# Fitting a minibinder to a Clostridium deacetylase

The surface this minibinder covers on O-acetyl-ADP-ribose deacetylase from Clostridium combines hydrophobic side chains, exposed loops and a cluster of positive charges.

Target sequence: MEYLIVNEDITTVKVDVIVNESNGVGYMGGILGKKFKLRGTTQSIQYATRGSVEREAERICKSRRRRKKHLPGCRFGYNPGEIFVTNAGNLEAKYIIHAVTVRLPGMHSNINIVKKLIPKIISKAYELDVNSIAVPLIGIQSGRIPKDEVIMFYKEFFRCVRCVHVVIVDRF

Starting binder, 83 residues: MDLEEIVKRAKEMLVSLMKKYGVDEEKAEEAIEEFEEDVKELMGQGPPEQGLLSFIQYFLSMVVEEFGIDVDVEDLMEEILEQ

Predicted complex (target, then binder):
């Protein structure tokens, strides 16, 4: 078991994979960001990569909708509990894993969605053959989940993870 | 702004845009029906303004890409939000 807890901007953490708390359409605050002043992990990534990751995320989400919109409940891009991967733009990380907590910005998530996402994130990291991953506290804003509840679940889950070094990003 | 007014303006923008750029009438009708179905589902979930606007931006982006419309989506969004 190897995990660390740090309090720093996730874009500055030296890891192979950065996890982004995402929505189903890949919006990270680019076009409408001036109006809604996004904060946290999503905004940090969007700003640090100058929108390049957002453009790829949006393209991937549009492609997902085109393939799936005929299925019940799949009229939008990705659904809560799903993940997708982009490059990391100019960051030192190799990939960004986007963990979808809500279909659209401002909607609500819950702890059960977070519990579905974390195993998928680790499984994807194994598939990508990477050595380290930075994971933010997913759901504290979108699901209004108490921080301690997310941290407790992370500690329980990551204690058994052997395939990758996990950095938990606890930034208020 | 009232979410239903935003939807109304977005639909009018889509109709006007596709007509201006000569999109095939049958394909334009399909796009509008798709927009209405998506919005009906979304509005039933009680979205915040940010969520609705993000969806409209996403949908406009798909339309301009699909039909090769050379317009900046940011300009379209700003027009929808003007009173």
């Amino acid at each position: 078991m190897e995990y660390l807890i740090v309090n720093e901007d996730i874009t500055t953490v030296k890891v192979d994979v950065i996890v982004n708390e995402s929505n189903g359409v890949g919006y990270m605050g680019g076009i409408l960001g001036k109006k809604f002043k996004l904060r946290g992990t999503t905004q940090s990534i969007q700003y640090a990569t100058r929108g390049s990751v957002e453009r790829e995320a949006e393209r991937i989400c549009k492609s997902r909708r085109r393939r799936k919109k005929h299925l019940p409940g799949c009229r939008f891009g990705y659904n809560p509990g799903e993940i997708f991967v982009t490059n990391a733009g100019n960051l030192e990380a190799k990939y960004i894993i986007h963990a979808v907590t809500v279909r659209l910005p401002g909607m609500h998530s819950n702890i059960n969605i977070v519990k579905k996402l974390i195993p998928k994130i680790i499984s994807k990291a194994y598939e990508l053959d990477v050595n380290s991953i930075a994971v933010p506290l997913i759901g504290i804003q979108s699901g209004r989940i108490p921080k301690d509840e997310v941290i407790m679940f992370y500690k329980e889950f990551f204690r058994c993870v052997r395939c990758v070094h996990v950095v938990i990003v606890d930034r208020f | 702004m009232d979410l239903e007014e935003i939807v109304k303006r977005a639909k009018e923008m889509l109709v006007s845009l596709m007509k201006k750029y000569g999109v095939d009438e049958e394909k334009a009708e399909e796009a509008i029906e798709e927009f209405e179905e998506d919005v009906k589902e979304l509005m039933g979930q009680g979205p915040p303004e940010q969520g609705l606007l993000s969806f409209i931006q996403y949908f406009l982006s798909m339309v301009v890409e699909e039909f090769g419309i050379d317009v900046d989506v940011e300009d379209l969004m700003e027009e929808i939000l003007e009173q």

The binder's helix 2 faces target Arg65, Arg75 and Phe76. Helix 3 runs from target Phe36 and Pro105 to Lys62, and helix 4 lies by target Ile31, Leu32 and Lys35.

All structures and effects here come from computation, not experiment. Mutations are always in the binder, and each mutant is compared with the template, the best design so far.

## Helices 2 and 3 at the basic patch

Problem: Suppose Gln57 to Phe and Met62 to Trp are present. Does binding suffer?

Solution: Yes, it is predicted to be poorer. Phe57 adds target Leu32 to the existing Ile31 contact, but Trp62 leaves target Lys62 and Arg65 for Arg75. The binder shifts, breaking salt bridges from its Glu34, Asp38 and Glu41, which probably outweighs the new packing.

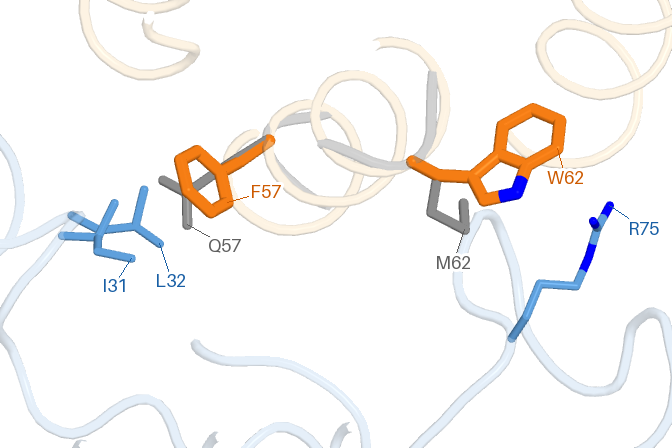
Gln57 to Phe and Met62 to Trp near target Ile31, Leu32 and Arg75, with old side chains gray, new ones orange and target residues blue. Throughout, dashed lines are the polar contacts of just the one model drawn; a bond that most other predictions lack is treated as absent in the text.

Problem: How do Asp38 to Trp, Gly51 to Glu and Phe59 to Met change binding?

Solution: They erode predicted binding severely, and no reliable pose emerges. In the template, Asp38 pairs with target Arg65 and Arg75, Gly51 hydrogen-bonds backbone to backbone with target Pro105, and Phe59 only grazes the target. Lost charge or crowding at position 51 could be responsible.

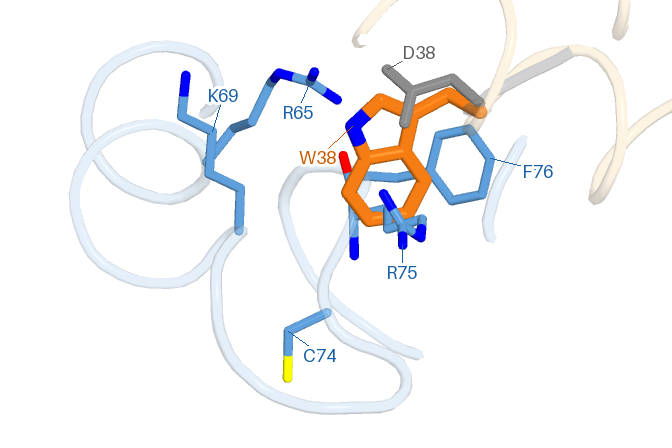
Asp38 to Trp, overlaid on the template's pose by target Arg65, Arg75 and Phe76.

Problem: Would a mutant with Asp38 to Glu and Met62 to Ile be preferred over the template?

Solution: No, the template is expected to bind better. In a shifted pose, Glu38 pairs with target Arg103 instead of Arg65 and Arg75. Branched Ile62 loses methionine's packing on target Lys62 and Arg65, and binder Glu34 loses its salt bridges. Keeping the charge is not enough in this pairing.

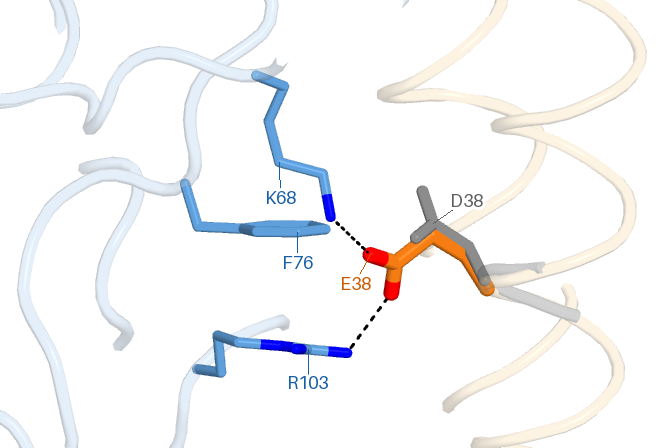
Asp38 to Glu among target Lys68, Phe76 and Arg103.

Problem: Suppose we make Asp38 to Phe, Gln45 to Arg and Glu74 to Asp. Is the binder poorer?

Solution: Yes, modelled binding declines. The binder docks differently, with Phe38 on target Leu104 and Met107, away from the arginines. Arg45 moves from target Met107 to His108 and Arg144, while Asp74 keeps the contact with target Ile31. Losing Asp38's charge may release the original pose.

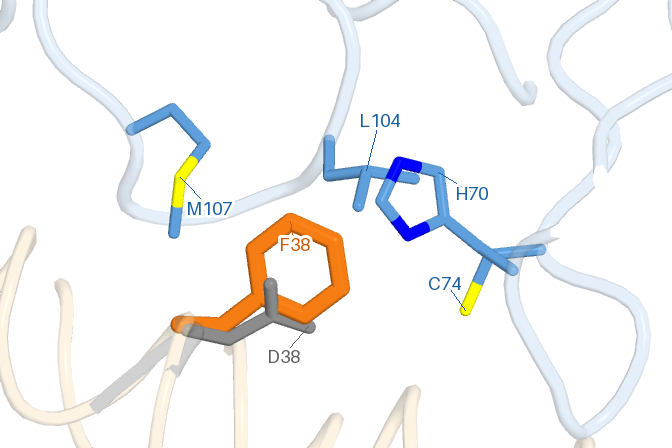
Asp38 to Phe beside target His70, Cys74, Leu104 and Met107.

## The hydrophobic surface and its neighbors

Problem: What do Gln45 to Met, Gln50 to Leu and Leu81 to Phe do to binding?

Solution: They boost predicted binding. Each keeps its old partners and gains more: Met45 adds target Phe76 and Arg103 to Met107, Leu50 adds target Leu38 to Phe36 and Pro105, and Phe81 adds target Ile31 and Leu32 to Lys35. Broader nonpolar packing likely helps, though no single mutation can take the credit. This mutant becomes the template.

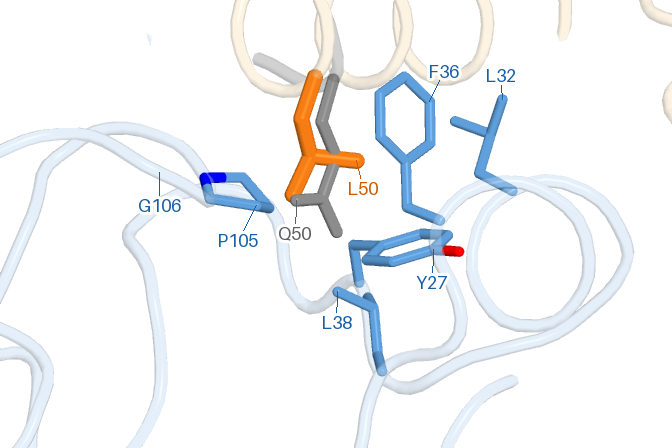
Gln50 to Leu among target Phe36, Leu38 and Pro105.

Problem: Is a mutant with Asp38 to Met, Met45 to Gln and Tyr58 to Trp preferable?

Solution: No, the template is predicted to bind far better. The pose slides, and binder positions 34, 37 and 38 lose their salt bridges. Gln45 gives up target Phe76 and Arg103. Trp58 leaves tyrosine's partners Cys61, Lys62 and Arg65 on the target and reaches Tyr27, Leu104 and Pro105. The blame cannot be divided among the mutations.

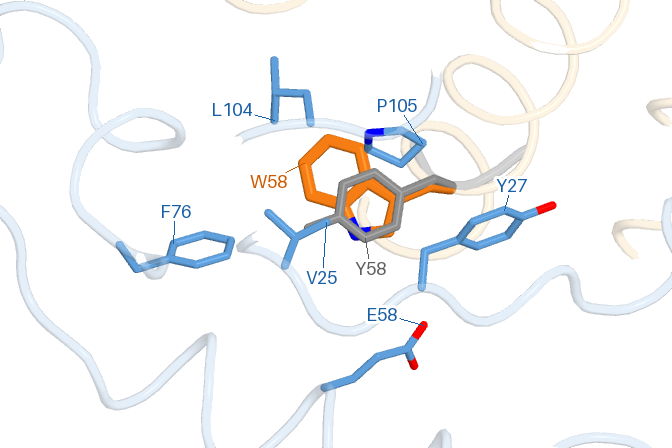
Tyr58 to Trp near target Val25, Tyr27, Phe76 and Pro105.

Problem: Suppose the template carries Asp38 to Thr, Leu50 to Phe and Glu65 to Ile. Does it bind less well?

Solution: Yes, far less well in the model, which finds no dependable placement. The acids that paired with target Arg65, Arg75, Lys62 and Arg66 are gone, and a rigid ring may fit poorly where leucine sat. Without a pose, these remain guesses.

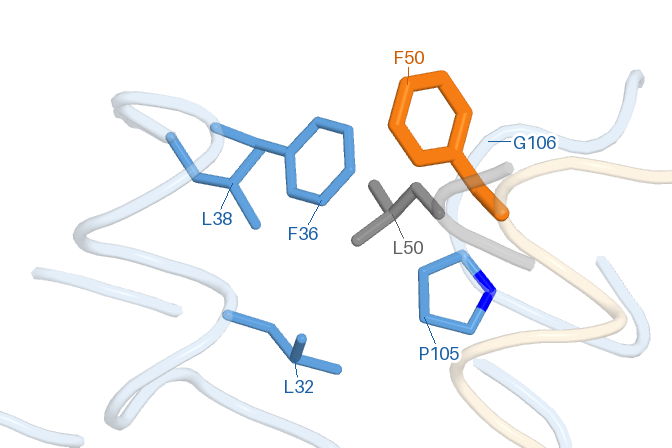
Leu50 to Phe, overlaid on the template's pose by target Phe36, Leu38 and Pro105.

Problem: How is binding affected by Glu41 to Arg, Met45 to Ala and Met77 to Ile?

Solution: Predicted binding falls sharply, and the docking is uncertain. Arg41 puts a positive charge where glutamate paired with target Arg75, and alanine is probably too short to replace Met45's packing. Ile77 also alters a residue that rested on target Leu32.

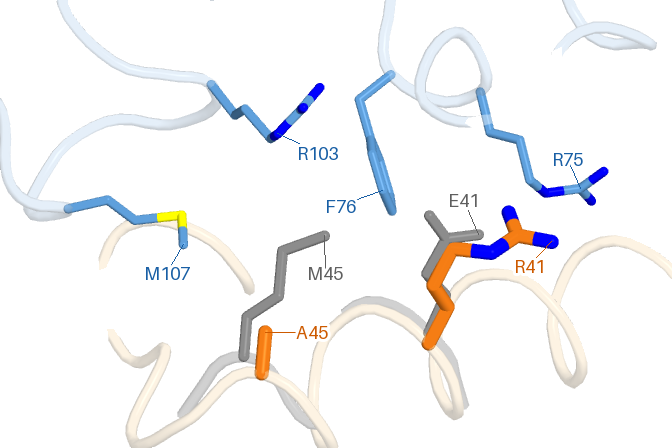
Met45 to Ala and Glu41 to Arg, overlaid on the template's pose by target Arg75, Phe76, Arg103 and Met107.

Problem: Would Gly51 to Asp, Gln57 to Ala and Tyr58 to Phe beat the template?

Solution: No, computed binding is much worse, with no trustworthy pose. Gln57 makes only glancing contact, and Phe58 lacks the hydroxyl that can hydrogen-bond to the backbone of target Cys61. Both mutants that put an acid at position 51 lose their pose, suggesting that the close approach to target Pro105 suits glycine.

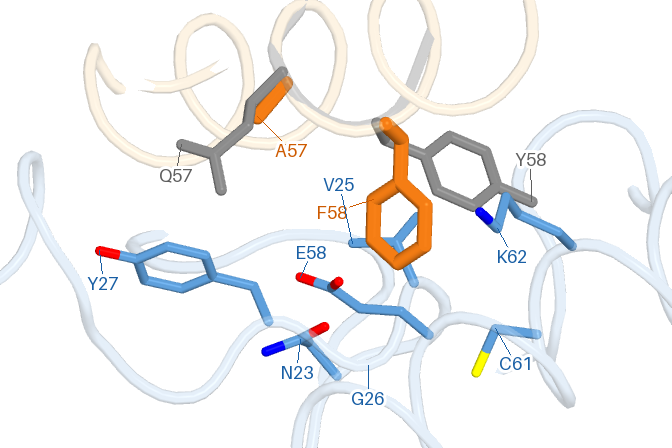
Tyr58 to Phe and Gln57 to Ala, overlaid on the template's pose by target Val25, Tyr27, Cys61 and Lys62.

## The charged flank and helix 4

Problem: Suppose we introduce Asp38 to Trp and Glu78 to Tyr. Is the binder poorer?

Solution: Yes, much poorer by prediction. Tyr78 touches target Ile31 just as glutamate does. Trp38 lies against target Arg65, Arg75 and Phe76 but cannot form salt bridges, and binder Glu41 and Leu42 lose contact with Phe76. Position 38 is the likelier cause, since every mutant that changes it fares worse.

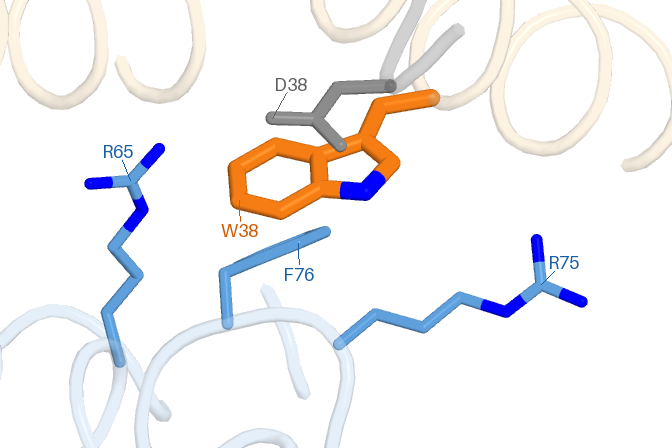
Asp38 to Trp against target Arg65, Arg75 and Phe76.

Problem: What effect do Glu37 to Arg and Glu65 to Trp have?

Solution: They leave predicted binding about as it is, so the template stays. Arg37 turns a salt bridge with target Arg75 into a meeting of like charges, and Trp65 trades bridges to target Lys62 and Arg66 for packing on Arg66. New contacts from binder Leu50, Ser54 and Tyr58 may compensate, but the contacts do not fully explain this tolerance.

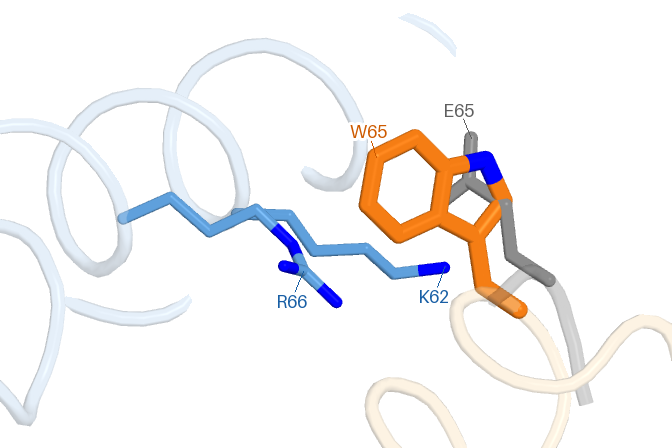
Glu65 to Trp beside target Lys62 and Arg66.

Problem: Would a mutant with Glu74 to Lys and Phe81 to Met be preferred?

Solution: No, neither is expected to bind appreciably better, and the template stays. Lys74 all but leaves target Ile31, and Met81 keeps target Leu32 while losing Ile31 and Lys35. A new salt bridge from binder Glu49 to target Lys35 may offset this.

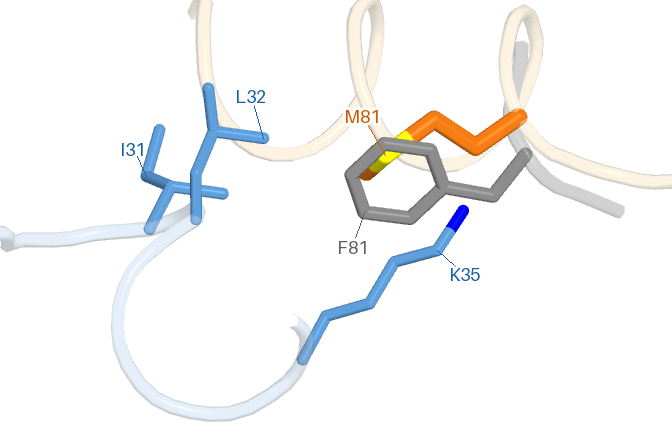
Phe81 to Met near target Ile31, Leu32 and Lys35.

## Around the target's Phe76 and Pro105 loops

Problem: Suppose Ser54 to Thr and Tyr58 to Trp are present. Does binding weaken?

Solution: No, it is predicted to improve. Threonine, with its extra methyl, reaches target Tyr27 and Leu104 as well as Pro105. Trp58 keeps tyrosine's packing partners and adds target Gly77, though the hydrogen bond to target Cys61 and binder Glu41's salt bridge disappear. Fuller packing seems to repay those losses. Trp58 also appears in an earlier, much poorer mutant, so its setting evidently matters. This mutant becomes the template.

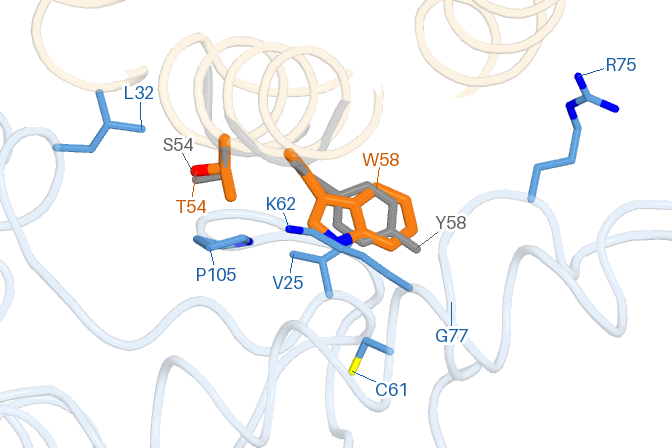
Tyr58 to Trp and Ser54 to Thr among target Val25, Cys61, Lys62, Gly77 and Pro105.

Problem: How do Met45 to Gln and Ser61 to Lys change binding?

Solution: They erode modelled binding badly. The binder adopts another pose, in which Gln45 again loses target Phe76 and Arg103 and hydrogen-bonds to the backbone of His108. Lys61 swaps serine's hydrogen bond to target Lys62 for a salt bridge with target Glu58. These new polar contacts appear to be a poor exchange.

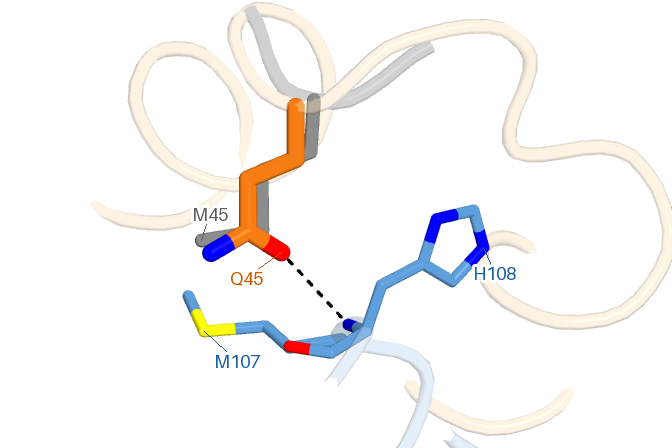
Met45 to Gln beside target Met107 and His108.

Problem: Would Leu42 to Glu and Leu50 to Met be favored over the template?

Solution: No, the template is predicted to bind much better, and the mutant has no convincing pose. Glu42 brings a charge to where leucine packs on target Phe76 and Leu104, which is probably costly. Flexible Met50 may also fill the space by target Phe36 less well.

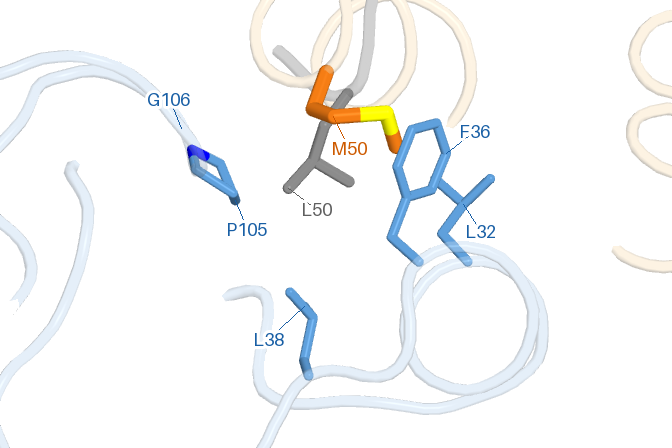
Leu50 to Met, overlaid on the template's pose by target Phe36, Leu38 and Pro105.

## What this target wants from a binder

The best design carries Gln45 to Met, Gln50 to Leu, Ser54 to Thr, Tyr58 to Trp and Leu81 to Phe. It is predicted to bind far better than the start, with a confidently modelled interface.

Final sequence: MDLEEIVKRAKEMLVSLMKKYGVDEEKAEEAIEEFEEDVKELMGMGPPELGLLTFIQWFLSMVVEEFGIDVDVEDLMEEIFEQ

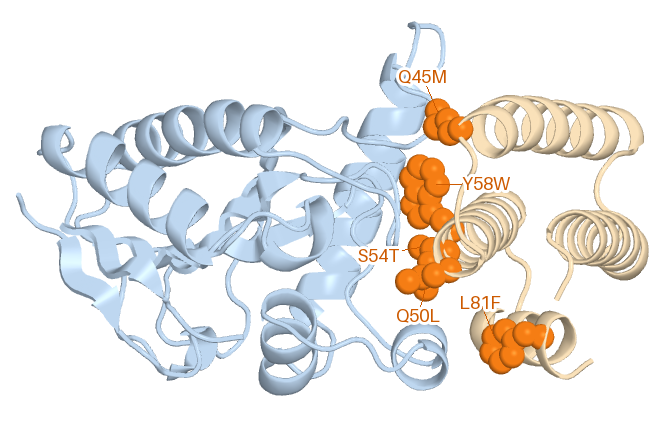
The final complex, with the target pale blue, the binder pale orange and the changed side chains as orange spheres.

Mutations come in groups, so each preference is an inference. The predictions favor a nonpolar center: binder Leu42 and Met45 on target Phe76, Leu50 by target Phe36 and Pro105, Thr54 by target Tyr27 and Leu104, and a large aromatic at 58 between target Val25 and Arg65. They also favor keeping a short acid at binder position 38 for target Arg65 and Arg75, Gly51 against target Pro105, and unbranched Met62 along target Lys62 and Arg65.

Binder positions 37, 65, 74 and 81 look more forgiving. The predictions argue against replacing Asp38, putting acids at 42 or 51, shortening Met45 or making it polar, and buying new contacts at the price of a shifted pose.